# Fitting a nanobody to an M15 family peptidase

How does a binder grip a patch that mixes small nonpolar residues with long, charged ones? This site on a bacterial M15 family peptidase set proline, alanine and valine beside glutamate and arginine, so burying the nonpolar surface also meant accommodating the charges. All structures and binding outcomes here were predicted by computer, not measured.

Target: MHWSTESLRKLDRLHPALVGVLERALGYNLMDMTIIETVRSKEKQDEYYRTGKSRVRWPYGKHNVTATKPLSRAVDVAPYIAGKGLSWDSRHCLFMAGMILAAAKEEGVPVRWGGNWDMDGEPVTDQDFQDLVHFELREV

Starting nanobody: QVQLQESGGGLVQAGGSLRLSCAASGNTSSIYVMGWYRQAPGKEREFVAAISKRGYTAYADSVKGRFTISRDNAKNTVYLQMNSLKPEDTAVYYCASELTNYWGQGTQVTVSS

Folding the sequences together gives this model.
Amino acid sequence: MHWSTESLRKLDRLHPALVGVLERALGYNLMDMTIIETVRSKEKQDEYYRTGKSRVRWPYGKHNVTATKPLSRAVDVAPYIAGKGLSWDSRHCLFMAGMILAAAKEEGVPVRWGGNWDMDGEPVTDQDFQDLVHFELREV
Amino acid sequence: QVQLQESGGGLVQAGGSLRLSCAASGNTSSIYVMGWYRQAPGKEREFVAAISKRGYTAYADSVKGRFTISRDNAKNTVYLQMNSLKPEDTAVYYCASELTNYWGQGTQVTVSS
Repeated sequence: MHWSTESLRKLDRLHPALVGVLERALGYNLMDMTIIETVRSKEKQDEYYRTGKSRVRWPYGKHNVTATKPLSRAVDVAPYIAGKGLSWDSRHCLFMAGMILAAAKEEGVPVRWGGNWDMDGEPVTDQDFQDLVHFELREV
Repeated sequence: QVQLQESGGGLVQAGGSLRLSCAASGNTSSIYVMGWYRQAPGKEREFVAAISKRGYTAYADSVKGRFTISRDNAKNTVYLQMNSLKPEDTAVYYCASELTNYWGQGTQVTVSS
């Protein structure tokens, strides 16, 4: 399994710790994935804050970058199913998240997944598919 | 605790090269990503380059193609090879263990025109 050209462009703007996690996860050859978002523009972040899709203003979101801090510390990733395309099905997203979180553990990279924000082992299902696709670096 | 010590700074003419080193000691198993940052007088500290344990790298646009970050995991040391130096590269360069927020004391790089 290999990243598309579009996904590779988005990975260029992603923090290398997360790149390494995603490369390991893809290397399992279990489920294909597509990079949906790394850097989020100021305009999009401000819209998300206004509409309640994000609780933070630009540039304080993990998808936000500045000239002095140009790498996204978050990535949105969706499963890609051969013959069907991108999947937002929660069962596929949960499988993918398991792959990515296992890869993060093996890489030694502290990652928080948007399906389990408090990291208590009880993931949220069928609430918000965009949260289920979100992975971010956690400060330790 | 992790201790980071930079070395290799100095004075160099424009177009020249320098190689910075950052030696890590202490609990180095907790180091995830090593990075280089720089701060010129009167400016905000800015990202230069980062490298993960497995060698995934990223660079600021201003240094891409001129600077190369690398690491020697056996020596717990990260390097920044700086080529084609310009006066605007003049700054104090800091090594950082990013996700654990450990920083070195910095090494001065001065590029004369």

Numbering runs sequentially along each chain, without an antibody scheme. Every substitution was in the nanobody, and each mutant was built from and compared with the incumbent, the best design so far.

## 1. Y32F/E98P

This mutant was predicted to weaken binding greatly. Tyr32 in CDR1 had rested against target residues Gly108 to Pro110, while Glu98 in CDR3 had hydrogen-bonded to the target's His15 and paired with its Arg73. Proline can make neither side-chain bond, a plausible cause, though no reliable complex emerged.

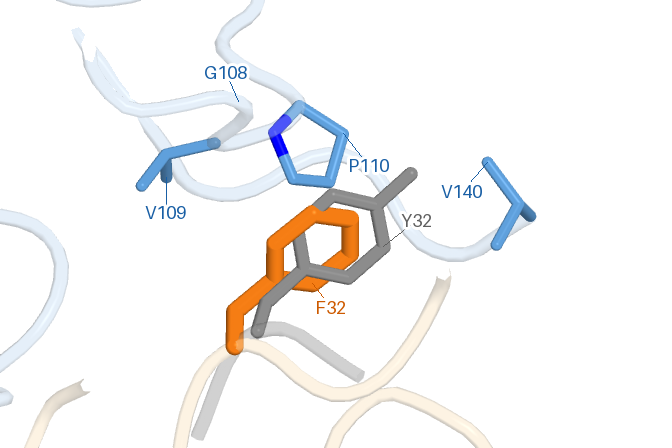
Y32F near target Gly108, Val109, Pro110 and Val140, with the old side chain gray, the new one orange and target residues blue. In every panel, a dashed line is a polar contact in that particular model; some don't hold up in repeat predictions, and the text doesn't count them.

## 2. Y32N/R54Y

Predicted binding hardly moved, and the incumbent stayed. Asn32 traded nonpolar contacts for a hydrogen bond to the backbone of target Glu107. In CDR2, Tyr54 gave up arginine's salt bridge to Glu107 but replaced a like-charge approach to target Arg24 with a hydrogen bond. Gains apparently balanced losses, which included some binder Leu99 contacts.

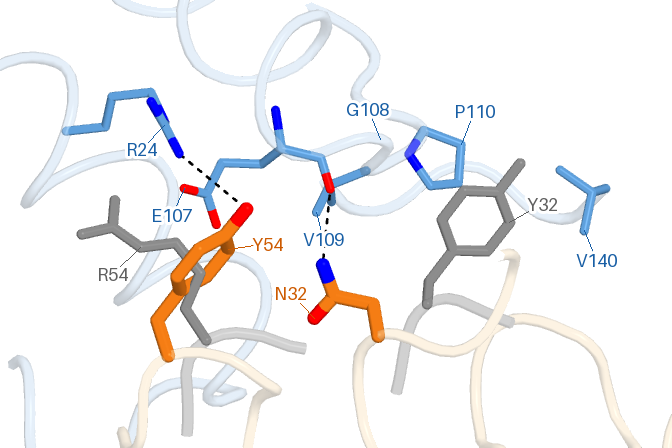
Y32N/R54Y with target Arg24, Glu107 and Pro110.

## 3. A58M/L99Y

By the model, this pair was far less likely to bind. Ala58 in CDR2 had nestled against target Pro16 and Leu71. Leu99 in CDR3 had met target Pro110 and Leu137 and made a backbone hydrogen bond with Val140. Either larger replacement might have crowded the interface, but the mutant's placement was uncertain.

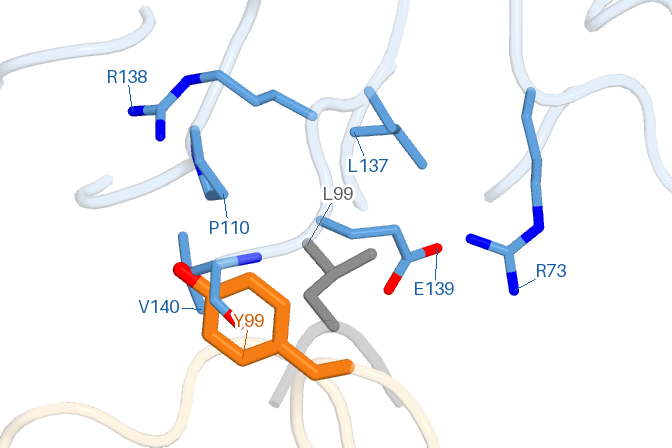
L99Y laid onto the earlier design's pose, near target Pro110 and Leu137.

## 4. T57G/E98T

A large loss of binding was predicted, with no trustworthy complex. Thr57 in CDR2 had only grazed target Pro16. Threonine at 98 was shorter than glutamate and uncharged, so suspicion again fell on the lost bonds to target His15 and Arg73.

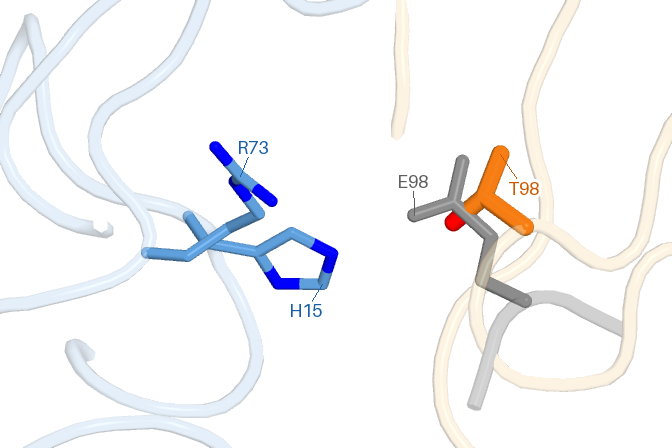
E98T beside target His15 and Arg73.

## 5. A50M/S52G

These CDR2 substitutions made binding much less likely in the model, which could not settle on an arrangement. Ala50 had sat against target Pro16, with Ser52 brushing it. Methionine may have been too large, or glycine may have loosened the loop.

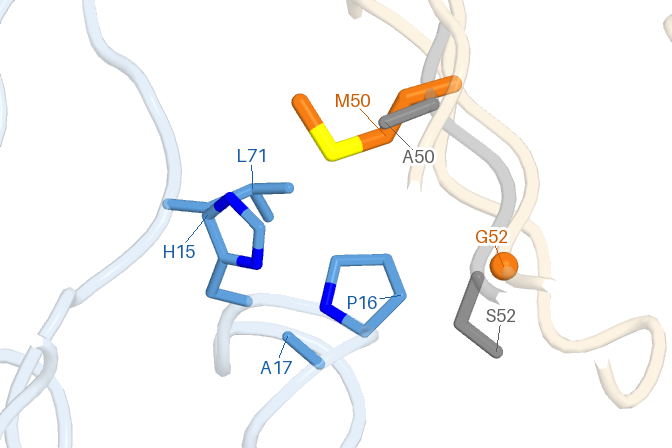
A50M/S52G around target His15, Pro16 and Ala17.

## 6. S52T/Y56D

Predicted binding fell sharply. Thr52 gained contact with target Pro16 and Ala17, but Asp56 abandoned most of tyrosine's coverage of Pro16, Val19, Gly20 and Glu23. A short carboxylate probably suited neither that nonpolar helix face nor its glutamate. Binder Val33 and Ala58 also lost contacts.

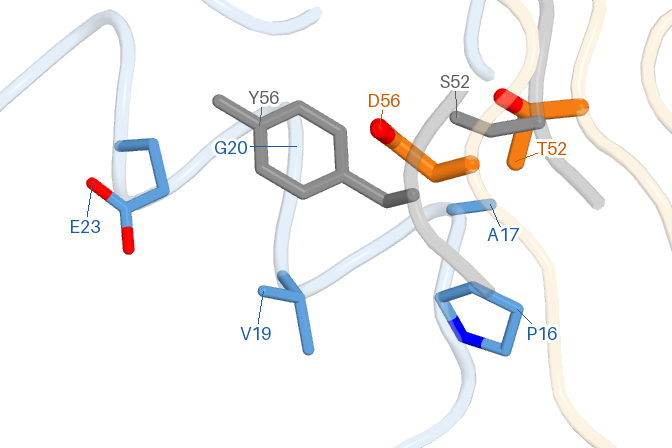
S52T/Y56D with target Pro16, Val19, Gly20 and Glu23.

## 7. V33A/K53R

This mutant was predicted to strengthen binding greatly and became the incumbent. Lys53 in CDR2 had lacked a steady partner, whereas Arg53 hydrogen-bonded to the backbone of target Glu107. In CDR1, Ala33 drew back from target His15 and Ala17. Elsewhere, binder Glu98 settled against His15 and binder Lys64 paired with target Asp12. Arginine's reach, the room freed by alanine, or both may have helped.

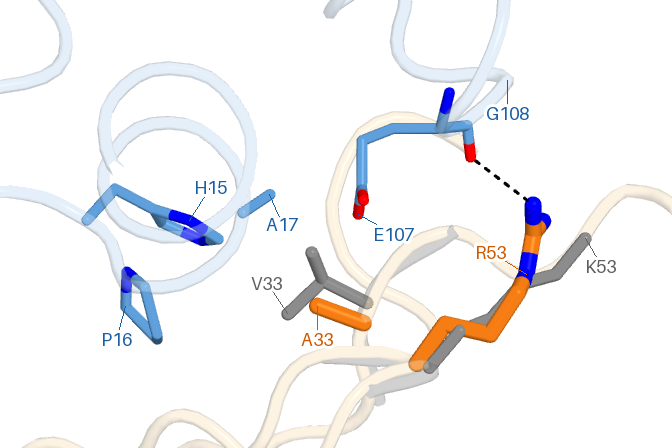
V33A/K53R near target His15, Ala17 and Glu107.

## 8. R54D/T57M

The model rated this mutant less likely to bind. Asp54 replaced a salt bridge to target Glu107 with a like-charge encounter, while Met57 only skimmed target Pro16, as threonine had. Since neutral tyrosine had been tolerated at 54, repulsion was the likelier explanation.

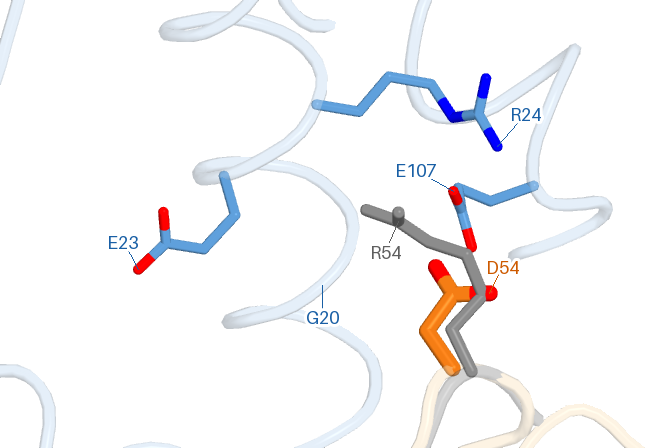
R54D with target Arg24 and Glu107.

## 9. I51F/L99Y

Binding was predicted to weaken severely. Ile51 in CDR2 had scarcely reached target Pro16, whereas Leu99 had lain against target Pro110 and Leu137. Tyr99 again appeared in a mutant with no dependable placement, although Phe51 could also have disturbed the nanobody's fold.

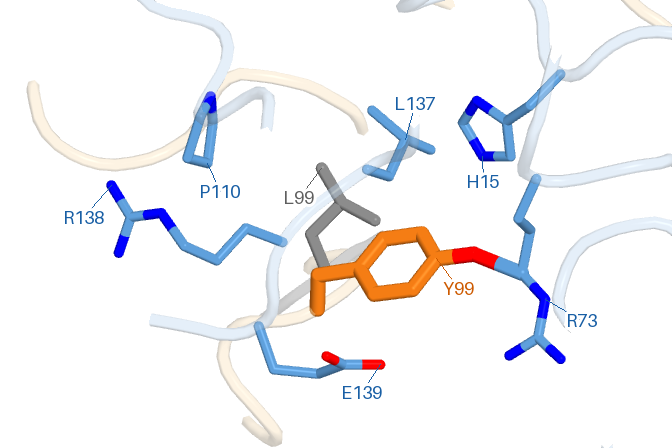
L99Y among target Pro110, Leu137 and Glu139.

## 10. R53A/L99K

This pair lowered predicted binding. Ala53 lost the hydrogen bond to target Glu107, and Lys99 retained only a faint touch on target Val140, without leucine's nonpolar contacts or backbone bond. Binder Tyr32 shifted from target Gly108 toward Ala17. Either substitution could have been costly.

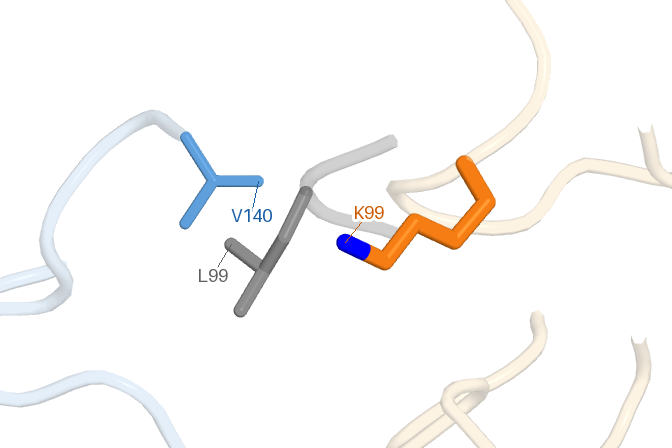
L99K near target Val140, with the old binder laid onto the new pose.

## 11. A50W/T100Y

Modelled binding dropped steeply, and no convincing complex formed. Ala50 had touched target Pro16, and Thr100 in CDR3 had touched target Val140. Large aromatics may have overfilled either spot.

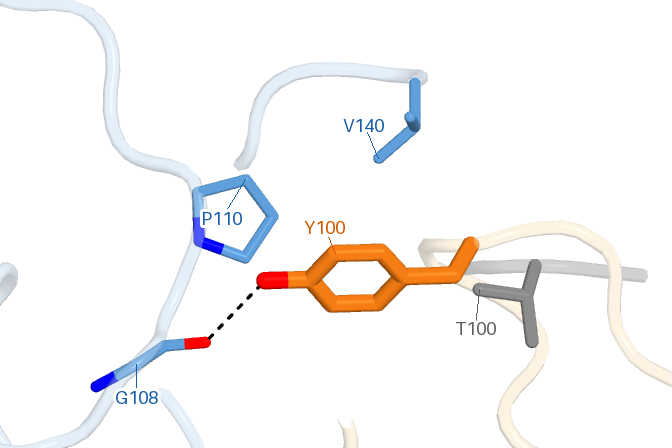
T100Y near target Gly108, Pro110 and Val140.

## 12. Y32H/Y56S

The mutant was much less likely to bind, by the model. His32 only brushed target Gly108 to Pro110, and Ser56 kept just Pro16 of tyrosine's partners. The binder's Lys64 salt bridge and Leu99 backbone bond also disappeared. As with aspartate, a short residue at 56 left the helix largely uncovered, probably at a cost.

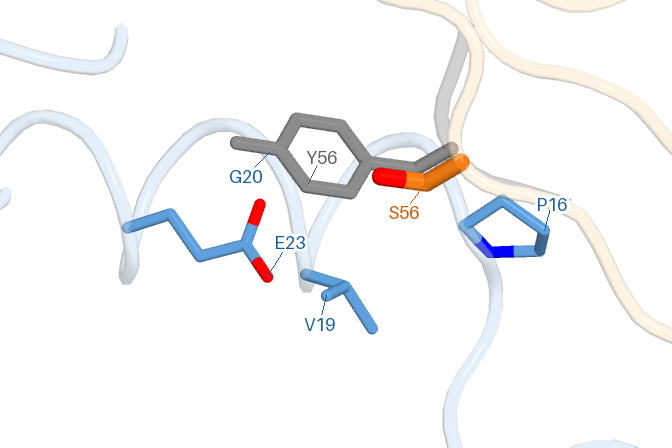
Y56S facing target Pro16, Val19, Gly20 and Glu23.

## 13. A50I/R53I

These substitutions were predicted to weaken binding substantially. Ile50 reached target His15 as well as Pro16, but Ile53 could not hydrogen-bond to target Glu107, and binder Lys64 lost its salt bridge. Extra contact at 50 did not compensate and may itself have meant crowding.

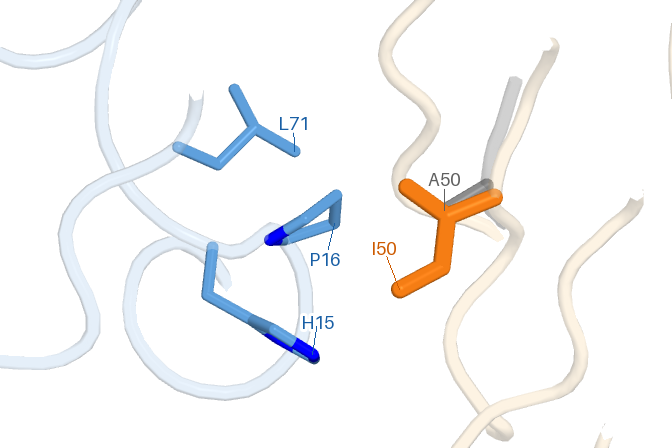
A50I beside target His15, Pro16 and Leu71.

## 14. A58L/T100I

Binding became far less likely in the model, with no credible docking. Ala58 had fitted against target Pro16 and Leu71, and Thr100 against target Val140. Both positions had now been enlarged in different mutants with poor predictions, suggesting limited room without isolating either.

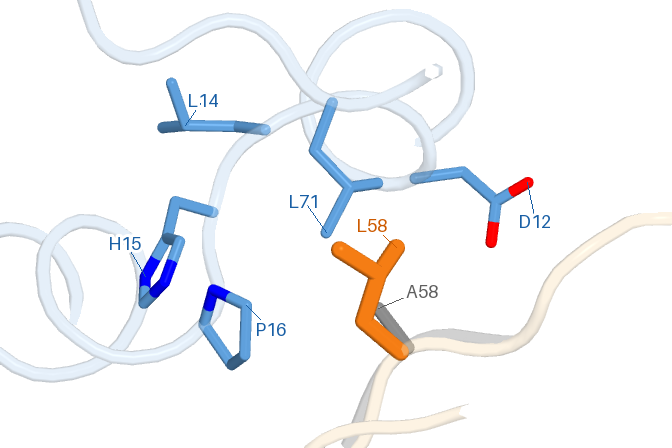
A58L laid onto the earlier design's pose, near target Pro16 and Leu71.

## 15. Y56F/L99F

Predicted binding was essentially unchanged, so neither substitution was kept. Phe56 preserved tyrosine's contacts along the target helix, suggesting the hydroxyl was dispensable. Phe99 held target Leu137 and the Val140 backbone bond while exchanging Pro110 for His15. Ring size alone therefore seemed not to explain the Tyr99 results.

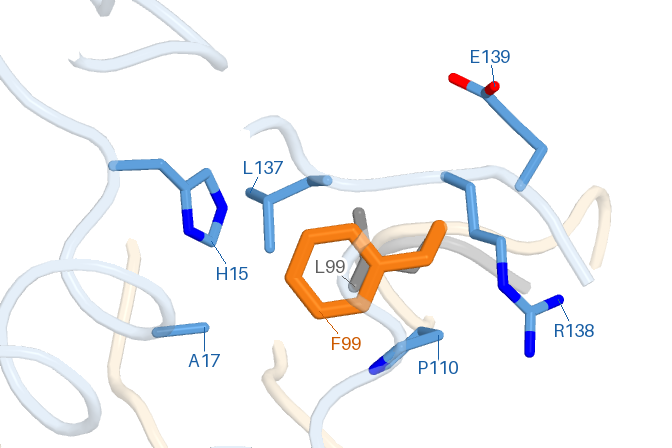
L99F with target His15, Pro110 and Leu137.

## 16. Y56K/L99G

The model saw little difference, and the incumbent remained. Lys56 covered less helix than tyrosine but still touched target Pro16 and added a salt bridge to Glu23, perhaps offsetting the loss. Gly99 kept the backbone bond to target Val140, hinting that this mattered more than leucine's side chain. Binder Lys64 lost its pairing with target Asp12.

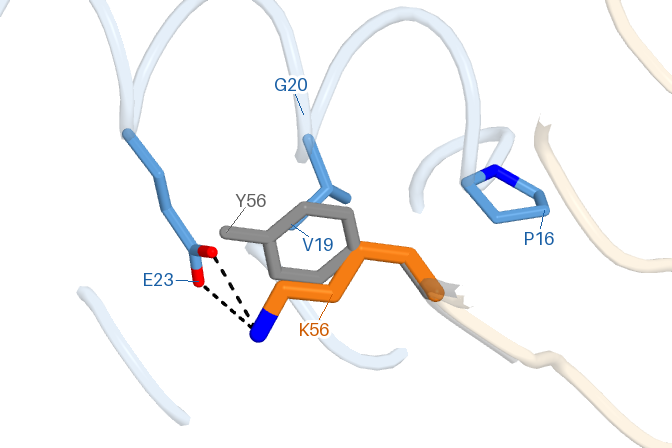
Y56K with target Pro16 and Glu23.

## 17. Y32F/M34S

This CDR1 pair was predicted to strengthen binding and became the incumbent. Phe32 kept target Val109 and Pro110 and exchanged Gly108 for Ala17, nonpolar company suited to its ring. Position 34 had no steady target contact before or after. Binder Leu99 moved from Pro110 to target Glu139, and the Lys64 salt bridge vanished. These shifts did not clearly explain the gain, though it made Glu98's loss the likelier culprit in mutant 1.

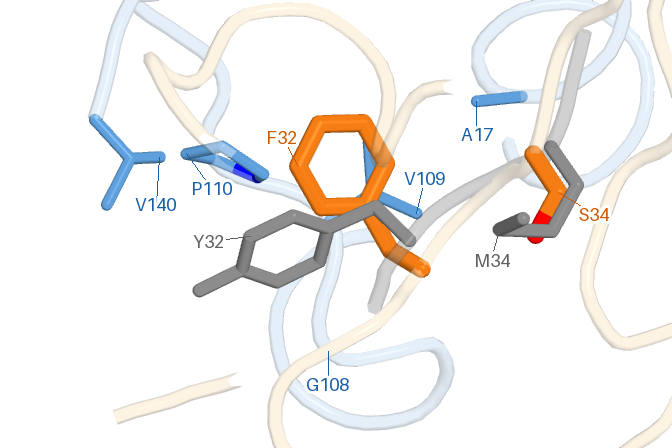
Y32F/M34S near target Ala17, Val109 and Pro110.

## The resulting design

The best design carried Y32F/V33A/M34S/K53R. It was predicted to bind far more strongly than the starting nanobody, with a confidently modelled interface.

Final nanobody: QVQLQESGGGLVQAGGSLRLSCAASGNTSSIFASGWYRQAPGKEREFVAAISRRGYTAYADSVKGRFTISRDNAKNTVYLQMNSLKPEDTAVYYCASELTNYWGQGTQVTVSS

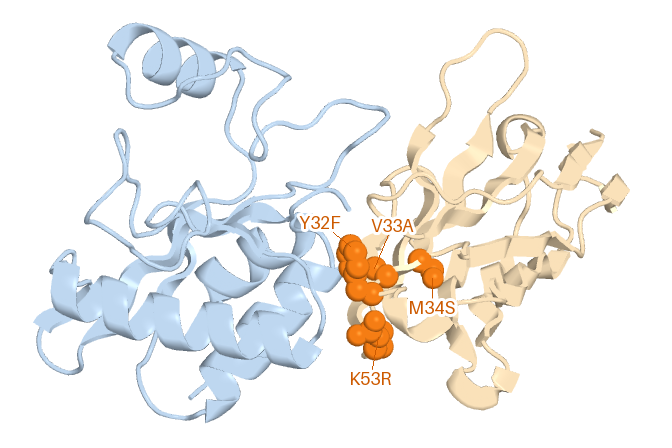
The whole final complex, with the target pale blue, the binder pale orange and side chains that differ from the start as orange spheres.

## What this target wants

Because substitutions came in pairs, these preferences were inferences. Around target Pro16, the predictions favored alanine at binder positions 50 and 58, and an aromatic ring at 56 or a lysine reaching target Glu23. Toward target Glu107, they favored Arg53, introduced alongside Ala33, and arginine or tyrosine at 54.

They also favored Phe32, introduced with Ser34, against target Val109 and Pro110, and Glu98 at target His15. Position 99 accepted leucine, phenylalanine or glycine, each preserving the backbone bond to target Val140. Framework Glu44, Glu46 and Phe47 met the target loop around Thr68 but were never varied.

The predictions argued against bulk at 50, 58 or 100, short polar residues at 56, a negative charge at 54, tyrosine or lysine at 99, and giving up Arg53 or Glu98.